# Nanobody variants against 3-oxoacyl-ACP reductase

Target, 3-oxoacyl-ACP reductase: MLPPKTVVISGGSKGLGAAMISAFLNKGYRVATFSRQSNGFITQQQLSNTNFFYWESVDANDLSKIKSFVNNVNSKFGHIDILINNIARLAEGLLVFSSDNEIISLLNTNILAPIILTRECSKSMLKRNTGVILNVSSINAIKGHKGVSLYSATKAALDGMTRSLAREFGPANIRINSLVPGFFDSDMVSYLSENRRKQILKRTPIGRLSKIEEISKVALFICSEEAAFITGQNIVVDGGISC

Starting nanobody binder, numbered sequentially along the chain: EVQLVESGGGLVQAGGSLRLFCAASGFTFKHYTDAWLRQAPGKRREWVADIDSGGRTDYADSVKDRFTISRDNAKNTVSLQMNSLKPEDTAIYFCARIAYERVPSNGNLRNVKAYWGQGTQVTVSS

The two are predicted to dock like this:
């Protein structure tokens, strides 16, 4: 009998990360995540799923701690089968007003941390000739919007990495894809003005925001054996807004 | 031997208040989080509130502004003040503690073990 599969999900304390953690735990996966601080969701998973859930306090800006986290997950669970690069900071503002420190911090969190996680997790996957990697991207990487140029650049970088690594990892039975969510019902959407919400709904062919579970279910599918022939792709889950 | 013992449960009318207590003994970790969870009949156990060793608190949306978690370090007790109680607050309430350690290789906190109390019944009548 083989042990349960292990999923690393970066940035799992809230939002889509938390929803994906819940979805994978409910399917019997062991899940490891990190965030800068704990919260009620992390506490609940630690208490309800004690032998299946692992958390570390990690700042994604500290790349050496990312490497140590992966080592600790391998020690705890023995191997890593799935990596979901979900950690990201949203950065809004005109480029000309961005400070060097803000830019570096954004690149560290949104680009370098996923690169380091992918490199370190793939060592286990290459050794075992099996694995799945999912990069959480954004419709901002495929459609232009004012005020998100740096964020868009960081998400587009993940999409480029997805395509290139699909060719490297395919021979090793490792699939890699980007999940490209649009607007879903979350804390981010709840602070938008009523007019902004109406504009988003008007531009969305399906005519509503997605439920966060609709996105996490797609993540489950893409990481499952049922998606065995899907690699190197952008999987857009946005109700059609970016088409 | 680590033990967590809850007290303070009982029957109360809607709109009333109760204060739950959790006494911890045999615990020696420097880093930990105390939590209250509850289980209503036929439902899953759900997280209610927590407080870490530094005093930071967090609450479930359903109890925000009605419940207050606090800790008395001298008595090694955690309490949950429950105000404006509703019939849907009826449940068995459990106290739990998560022990953390610093990872030698990077200094990050990680969870080590969780400890549970036996639970105390809270019943809110209409």
């Amino acid at each position: 009998m083989l042990p349960p599969k292990t999923v690393v999900i970066s940035g799992g304390s809230k939002g889509l990360g938390a929803a994906m953690i819940s979805a994978f735990l409910n399917k019997g996966y062991r899940v490891a995540t990190f965030s800068r601080q704990s919260n009620g969701f992390i506490t609940q998973q630690q208490l309800s799923n004690t032998n299946f859930f692992y958390w570390e306090s990690v700042d994604a800006n500290d790349l050496s701690k990312i490497k140590s986290f992966v080592n600790n997950v391998n020690s705890k669970f023995g191997h890593i089968d799935i990596l979901i690069n979900n950690i990201a900071r949203l950065a809004e503002g005109l480029l000309v007003f961005s400070s060097d420190n803000e830019i570096i911090s954004l690149l560290n969190t949104n680009i370098l941390a996923p690169i380091i996680l992918t490199r370190e997790c793939s060592k286990s996957m290459l050794k075992r000739n099996t694995g799945v990697i999912l990069n959480v991207s954004s419709i901002n990487a495929i459609k232009g919007h004012k005020g998100v140029s740096l964020y868009s650049a960081t998400k587009a970088a993940l999409d480029g990495m997805t395509r290139s690594l699909a060719r490297e990892f395919g021979p090793a039975n490792i699939r890699i894809n980007s999940l490209v969510p649009g607007f879903f019902d979350s804390d981010m959407v709840s602070y938008l003005s009523e007019n902004r919400r109406k504009q988003i709904l008007k531009r969305t062919p399906i005519g509503r925001l997605s439920k966060i579970e609709e996105i996490s279910k797609v993540a489950l599918f893409i990481c499952s054996e049922e998606a065995a022939f899907i690699t190197g792709q952008n999987i857009v889950v946005d109700g059609g807004i970016s088409c | 031997e680590v033990q967590l013992v809850e007290s303070g449960g009982g029957l109360v009318q809607a709109g009333g208040s109760l204060r739950l207590f959790c006494a911890a003994s045999g615990f020696t970790f420097k880093h930990y989080t105390d939590a209250w969870l509850r289980q209503a009949p036929g439902k899953r156990r759900e997280w209610v509130a927590d407080i870490d060793s530094g005093g930071r608190t967090d609450y479930a949306d359903s109890v925000k502004d009605r419940f207050t978690i606090s800790r008395d370090n001298a008595k090694n007790t955690v309490s949950l003040q429950m105000n404006s109680l509703k019939p849907e607050d009826t449940a068995i309430y459990f106290c739990a503690r998560i022990a953390y350690e610093r990872v030698p290789s990077n200094g990050n906190l990680r969870n080590v073990k969780a400890y549970w109390g036996q639970g105390t019944q809270v019943t809110v009548s209409s």

Every structure and outcome here is a computed prediction, and none has been confirmed by experiment.

## 1. Ile98→Val

What happens when Ile98, in the binder's CDR3 loop, loses one carbon to become valine?

Prediction: Ile98→Val is predicted to improve binding. Isoleucine rests against Thr43, Gln46 and Leu47 on a target helix, and valine keeps only the last two. Further along CDR3, Asn106 gains a hydrogen bond to target Ser68. The smaller hydrophobic side chain may let the loop settle more comfortably. This variant becomes the parent, the design on which further substitutions are made and judged.

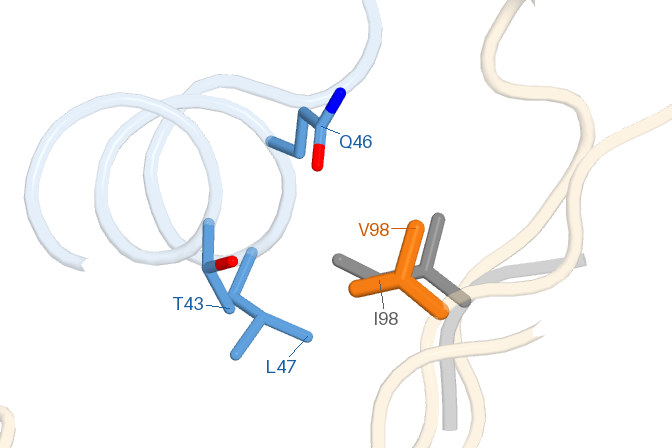
Ile98→Val beside target Thr43, Gln46 and Leu47, with the old side chain in gray, the new one in orange and target residues in blue. Here and below, any dashes link polar atoms that lie close in one sampled model; the text counts only contacts that most of the models share.

## 2. Leu109→Asp

How does a negative charge fare in place of Leu109 in CDR3?

Prediction: Leu109→Asp is predicted to impair binding severely. In the parent, the leucine side chain lies against target Trp55 while its backbone hydrogen-bonds to Ser57 on the same strand. The variant cannot be placed reliably on the target, so its contacts are unknown. A carboxylate is plausibly a poor neighbor for the tryptophan ring and may unsettle the backbone pairing. Leucine stays.

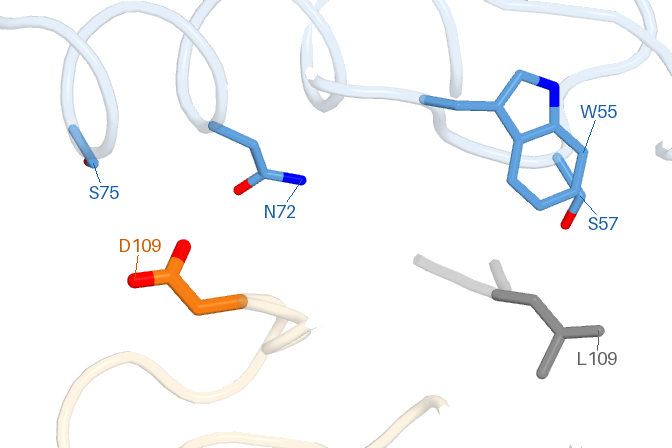
Leu109→Asp laid onto the parent's pose, with target Trp55, Ser57, Asn72 and Ser75.

## 3. Ser105→Pro

Proline restricts the backbone, so what does it do in place of CDR3 Ser105?

Prediction: With Ser105→Pro, predicted binding is about the same. Serine only grazes target Ser68, and proline has no lasting contact, so there seems little to lose. Binder Asn106 comes to rest against target Lys65, without a net benefit. The parent keeps serine.

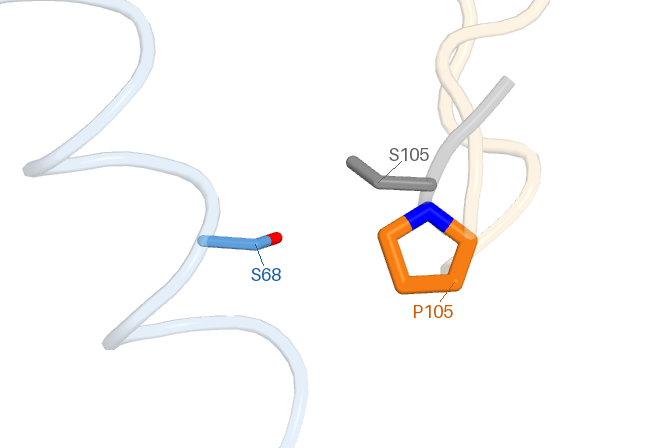
Ser105→Pro near target Ser68.

## 4. Asn108→Glu

What follows when CDR3 Asn108 becomes the longer, charged glutamate?

Prediction: Asn108→Glu is predicted to leave binding essentially unchanged. Asparagine hydrogen-bonds to target Glu56 and touches Ser57. Glutamate instead hydrogen-bonds to Ser57, reaches Val58 and forms a salt bridge with Lys65. Binder Val103 and Asn106 also pick up contacts with target Glu56 and Lys65, respectively. The cost of stripping water from the charges, along with the lost bond to Glu56, may cancel these gains. The substitution is not kept.

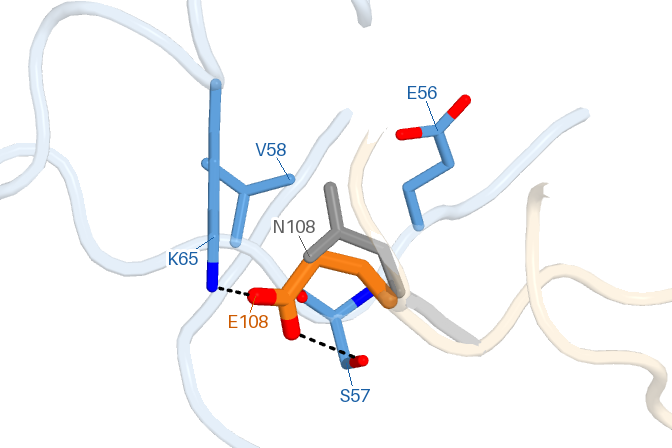
Asn108→Glu with target Glu56, Ser57, Val58 and Lys65.

## 5. Val98→Asn

Back at binder position 98, what is the effect of a polar side chain close to valine in size?

Prediction: Val98→Asn is predicted to impair binding greatly. Valine sits against target Gln46 and Leu47, whereas the asparagine variant yields no trustworthy complex. An amide needs hydrogen-bond partners, which a leucine side chain cannot supply, so polarity is the likely problem. Valine remains.

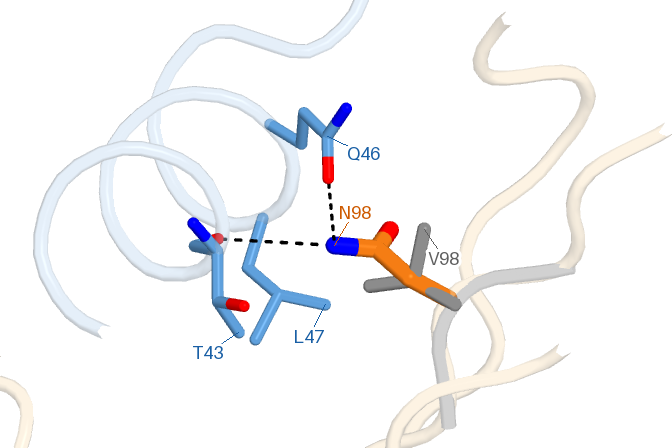
Val98→Asn beside target Thr43, Gln46 and Leu47.

## 6. Val98→His

And what if the same valine becomes histidine, with its flat ring?

Prediction: Val98→His, too, is predicted to impair binding severely. Again no dependable arrangement emerges to compare with valine's contacts at target Gln46 and Leu47. Histidine is both larger and more polar. Taken together, the four residues seen here suggest a preference for something small and hydrophobic, and the parent retains valine.

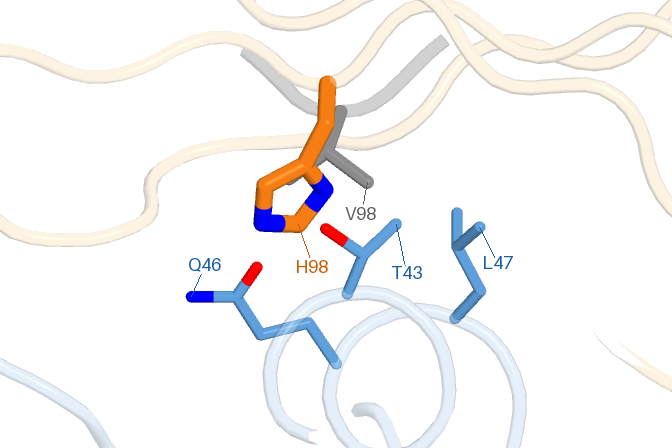
Val98→His beside target Thr43, Gln46 and Leu47.

## 7. Asn108→Ser

How does the binder respond when Asn108 is shortened to serine?

Prediction: Binding is predicted to improve with Asn108→Ser. The hydrogen bond to target Glu56 gives way to one with the backbone of Ser57. A short side chain bonding to a strand's backbone has little flexibility to give up, which may explain the advantage. Binder Asn106 also meets target Lys65, though it does so in variants 3 and 4 without an overall gain. The new parent carries Val98 and Ser108.

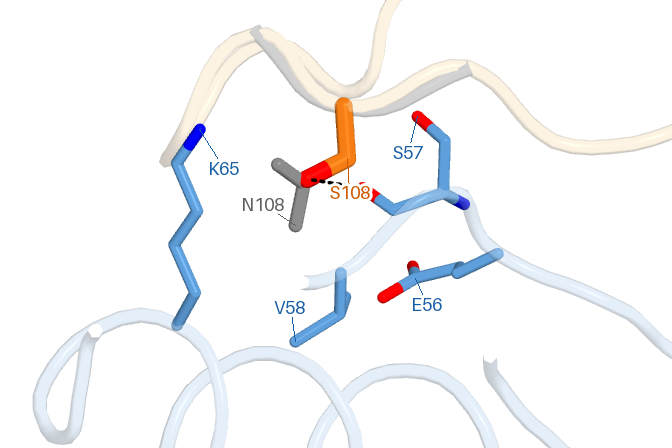
Asn108→Ser with target Glu56, Ser57, Val58 and Lys65.

## 8. Ser108→Gly

What happens if binder position 108 loses its side chain altogether?

Prediction: Ser108→Gly is predicted to impair binding. The hydrogen bond to the backbone of target Ser57 disappears, leaving only a faint contact, and a new bond from binder Asn106 to target Glu56 does not make up for it. Small size alone appears insufficient: the hydroxyl probably matters, and glycine may also loosen the loop. Serine is retained.

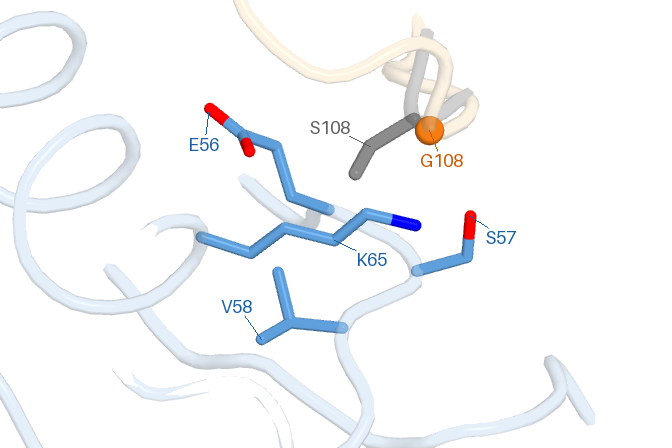
Ser108→Gly with target Glu56, Ser57, Val58 and Lys65.

## 9. Arg56→Ile

In the binder's CDR2, what comes of exchanging charged Arg56 for hydrophobic isoleucine?

Prediction: Arg56→Ile makes no appreciable difference to predicted binding. Neither side chain holds a consistent contact with the target, which probably explains why so large a change in chemistry matters so little. The parent keeps arginine.

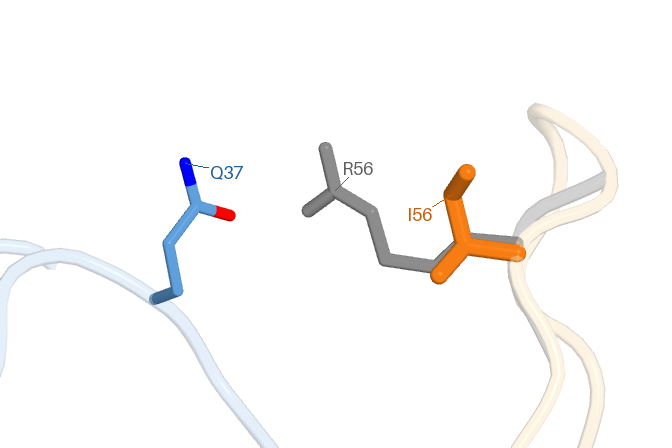
Binder Arg56→Ile with target Gln37.

## 10. Asp58→Ile

What does isoleucine do two positions along, in place of CDR2 Asp58?

Prediction: Asp58→Ile is predicted to improve binding. Aspartate hydrogen-bonds to the backbone of target Gly40, while isoleucine merely brushes the loop residues Ser38 and Asn39. The added contacts lie in the binder's framework, where Arg45 makes a backbone hydrogen bond to target Gln44 and Trp47 settles against Thr43. Removing the aspartate may let this face sit better on the helix, even at the price of a hydrogen bond. Ile58 joins Val98 and Ser108 in the parent.

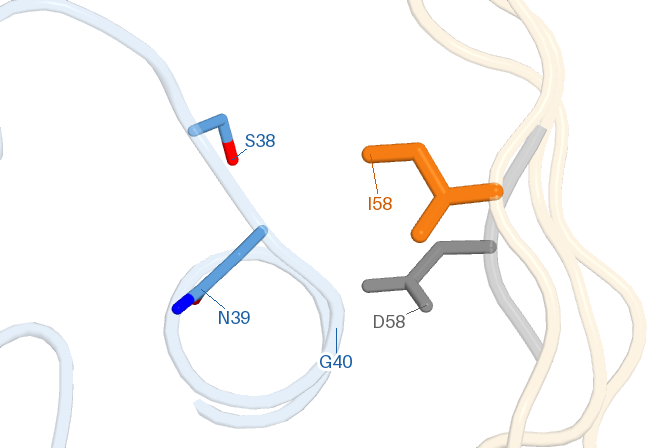
Asp58→Ile near target Ser38, Asn39 and Gly40.

## 11. Tyr115→Arg

At the end of CDR3, how does arginine compare with Tyr115?

Prediction: Tyr115→Arg is predicted to impair binding. Both residues make only glancing contact with target Leu47, so the contacts do not explain the loss. Tyrosine stays.

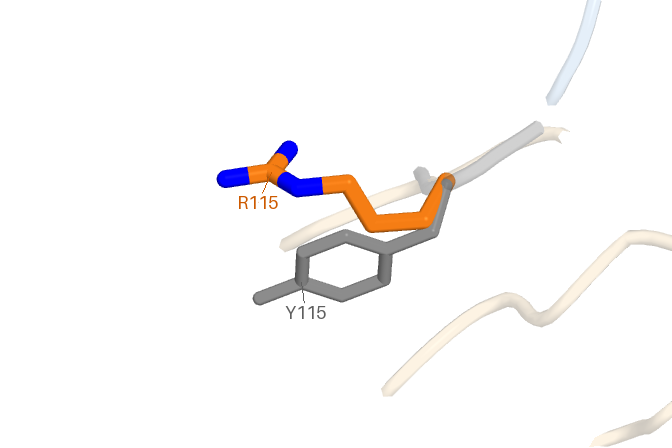
Tyr115→Arg, with no target residue close enough to be drawn.

## 12. Ser108→Tyr

What if binder position 108 keeps a hydroxyl but carries it on a large aromatic ring?

Prediction: Ser108→Tyr is predicted to impair binding sharply. Tyrosine lies across target Ser57, Val58 and Lys65 and hydrogen-bonds to Asp62, while binder Asn106 gains a bond to target Glu56. However, the bond to the Ser57 backbone is gone. Since the flexible glutamate is tolerated about as well as asparagine, the trouble may be rigid bulk that displaces the loop. Touching more of the target does not guarantee a better fit, and serine remains.

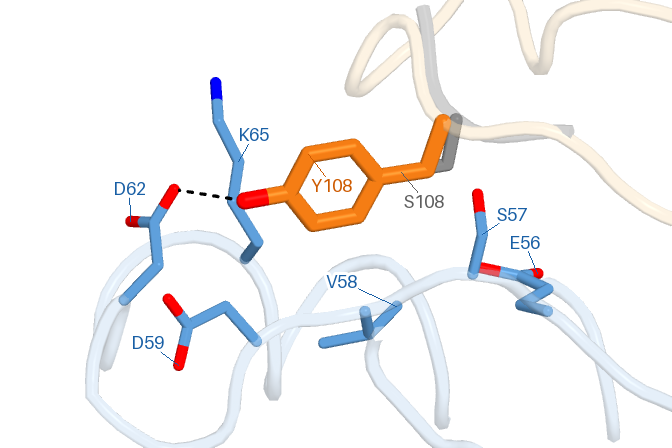
Ser108→Tyr with target Glu56, Ser57, Val58, Asp59, Asp62 and Lys65.

## 13. Arg97→Ala

What is the effect of trimming CDR3 Arg97, next to Val98, down to alanine?

Prediction: Binding is predicted to stay about level with Arg97→Ala. Either residue only skims target Leu47, and the loss of binder Val103's contact with target Glu56 carries no evident cost. The long side chain seems to add little to the interface. The parent is unchanged.

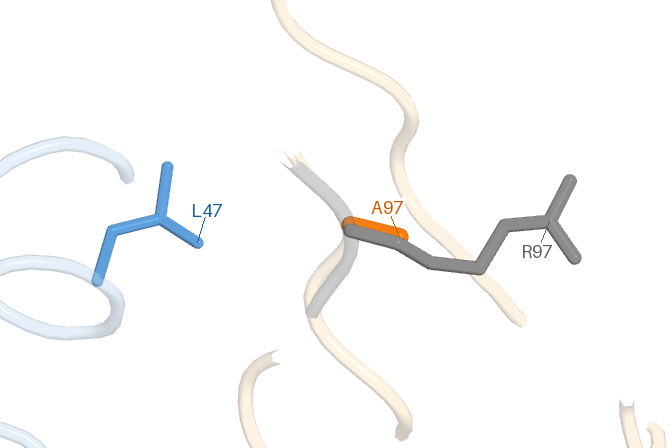
Arg97→Ala near target Leu47.

## 14. Asn111→Phe

How does a hydrophobic ring fare in place of the amide of CDR3 Asn111?

Prediction: Asn111→Phe is predicted to impair binding drastically. Asparagine touches target Gln46 and hydrogen-bonds to the backbone of Phe53 and Trp55, while its own backbone also pairs with Trp55. Phenylalanine contacts Gln46 and Thr50 but makes none of these bonds. Binder Val103 also loses target Glu56, and binder Ala114 loses Leu47 and Thr50. The amide probably pins CDR3 to the target strand, something a phenyl ring cannot do. Asparagine is kept.

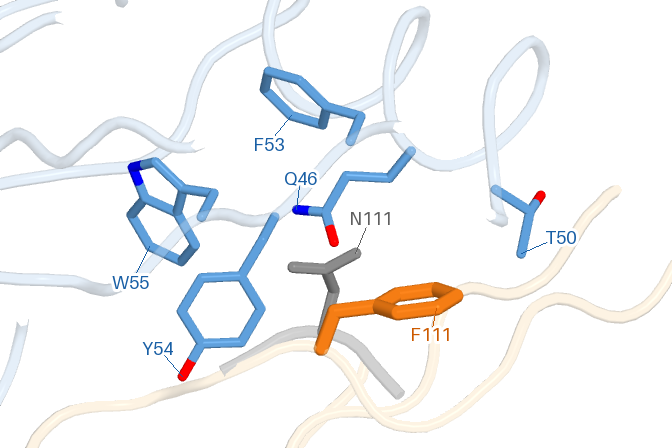
Asn111→Phe with target Gln46, Thr50, Phe53, Tyr54 and Trp55.

## 15. Arg97→Asn

What does a neutral, polar asparagine do in place of binder Arg97?

Prediction: Arg97→Asn is predicted to have little effect on binding. As with alanine, contact with target Leu47 stays marginal and binder Val103 parts from target Glu56. This position appears tolerant, but the substitution offers no advantage and is not carried forward.

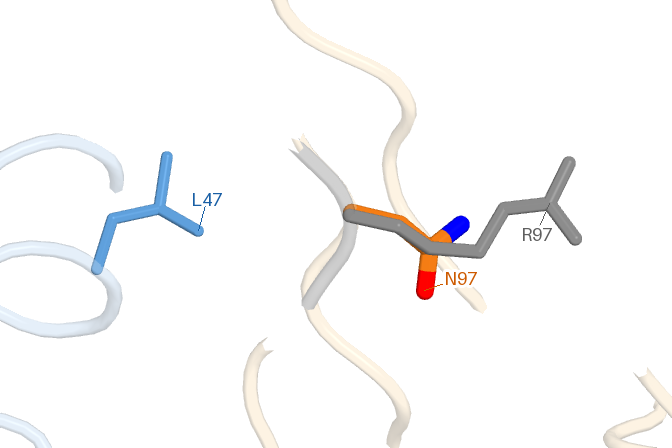
Arg97→Asn near target Leu47.

## The best design and what the target favors

The best design is variant 10, Asp58→Ile + Ile98→Val + Asn108→Ser, a combination predicted to improve binding greatly over the starting nanobody. Its interface is modelled with confidence.

Its sequence: EVQLVESGGGLVQAGGSLRLFCAASGFTFKHYTDAWLRQAPGKRREWVADIDSGGRTIYADSVKDRFTISRDNAKNTVSLQMNSLKPEDTAIYFCARVAYERVPSNGSLRNVKAYWGQGTQVTVSS

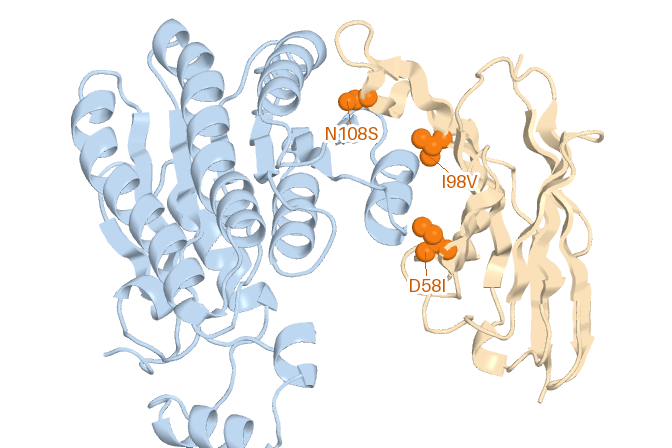
The whole final complex, with the target in pale blue, the binder in pale orange and the side chains that differ from the start as orange spheres.

The predictions favor a binder that holds both a target helix and the neighboring strand. On the helix, target Leu47 is surrounded by binder Leu37, Ala96, Val98, Ala114 and Trp116, and position 98 does best with a small hydrophobic side chain. Binder Trp47 covers target Gly40, Thr43 and Gln44, while binder Asp50 and Tyr100 hydrogen-bond to Thr43 and Gln46, respectively, although none of these three is varied here. At binder position 58, isoleucine is favored over aspartate.

Along the strand, the predictions favor hydrogen bonds to the target's backbone: a short hydroxyl side chain at binder position 108, a hydrophobic leucine at 109 whose backbone pairs with target Ser57, and an asparagine at 111 that reaches target Phe53 and Trp55.

They disfavor polar residues at binder position 98, glycine or a bulky ring at 108, aspartate at 109, phenylalanine at 111 and arginine at 115. Binder positions 56, 97 and 105 accept the substitutions tried with little predicted gain or loss.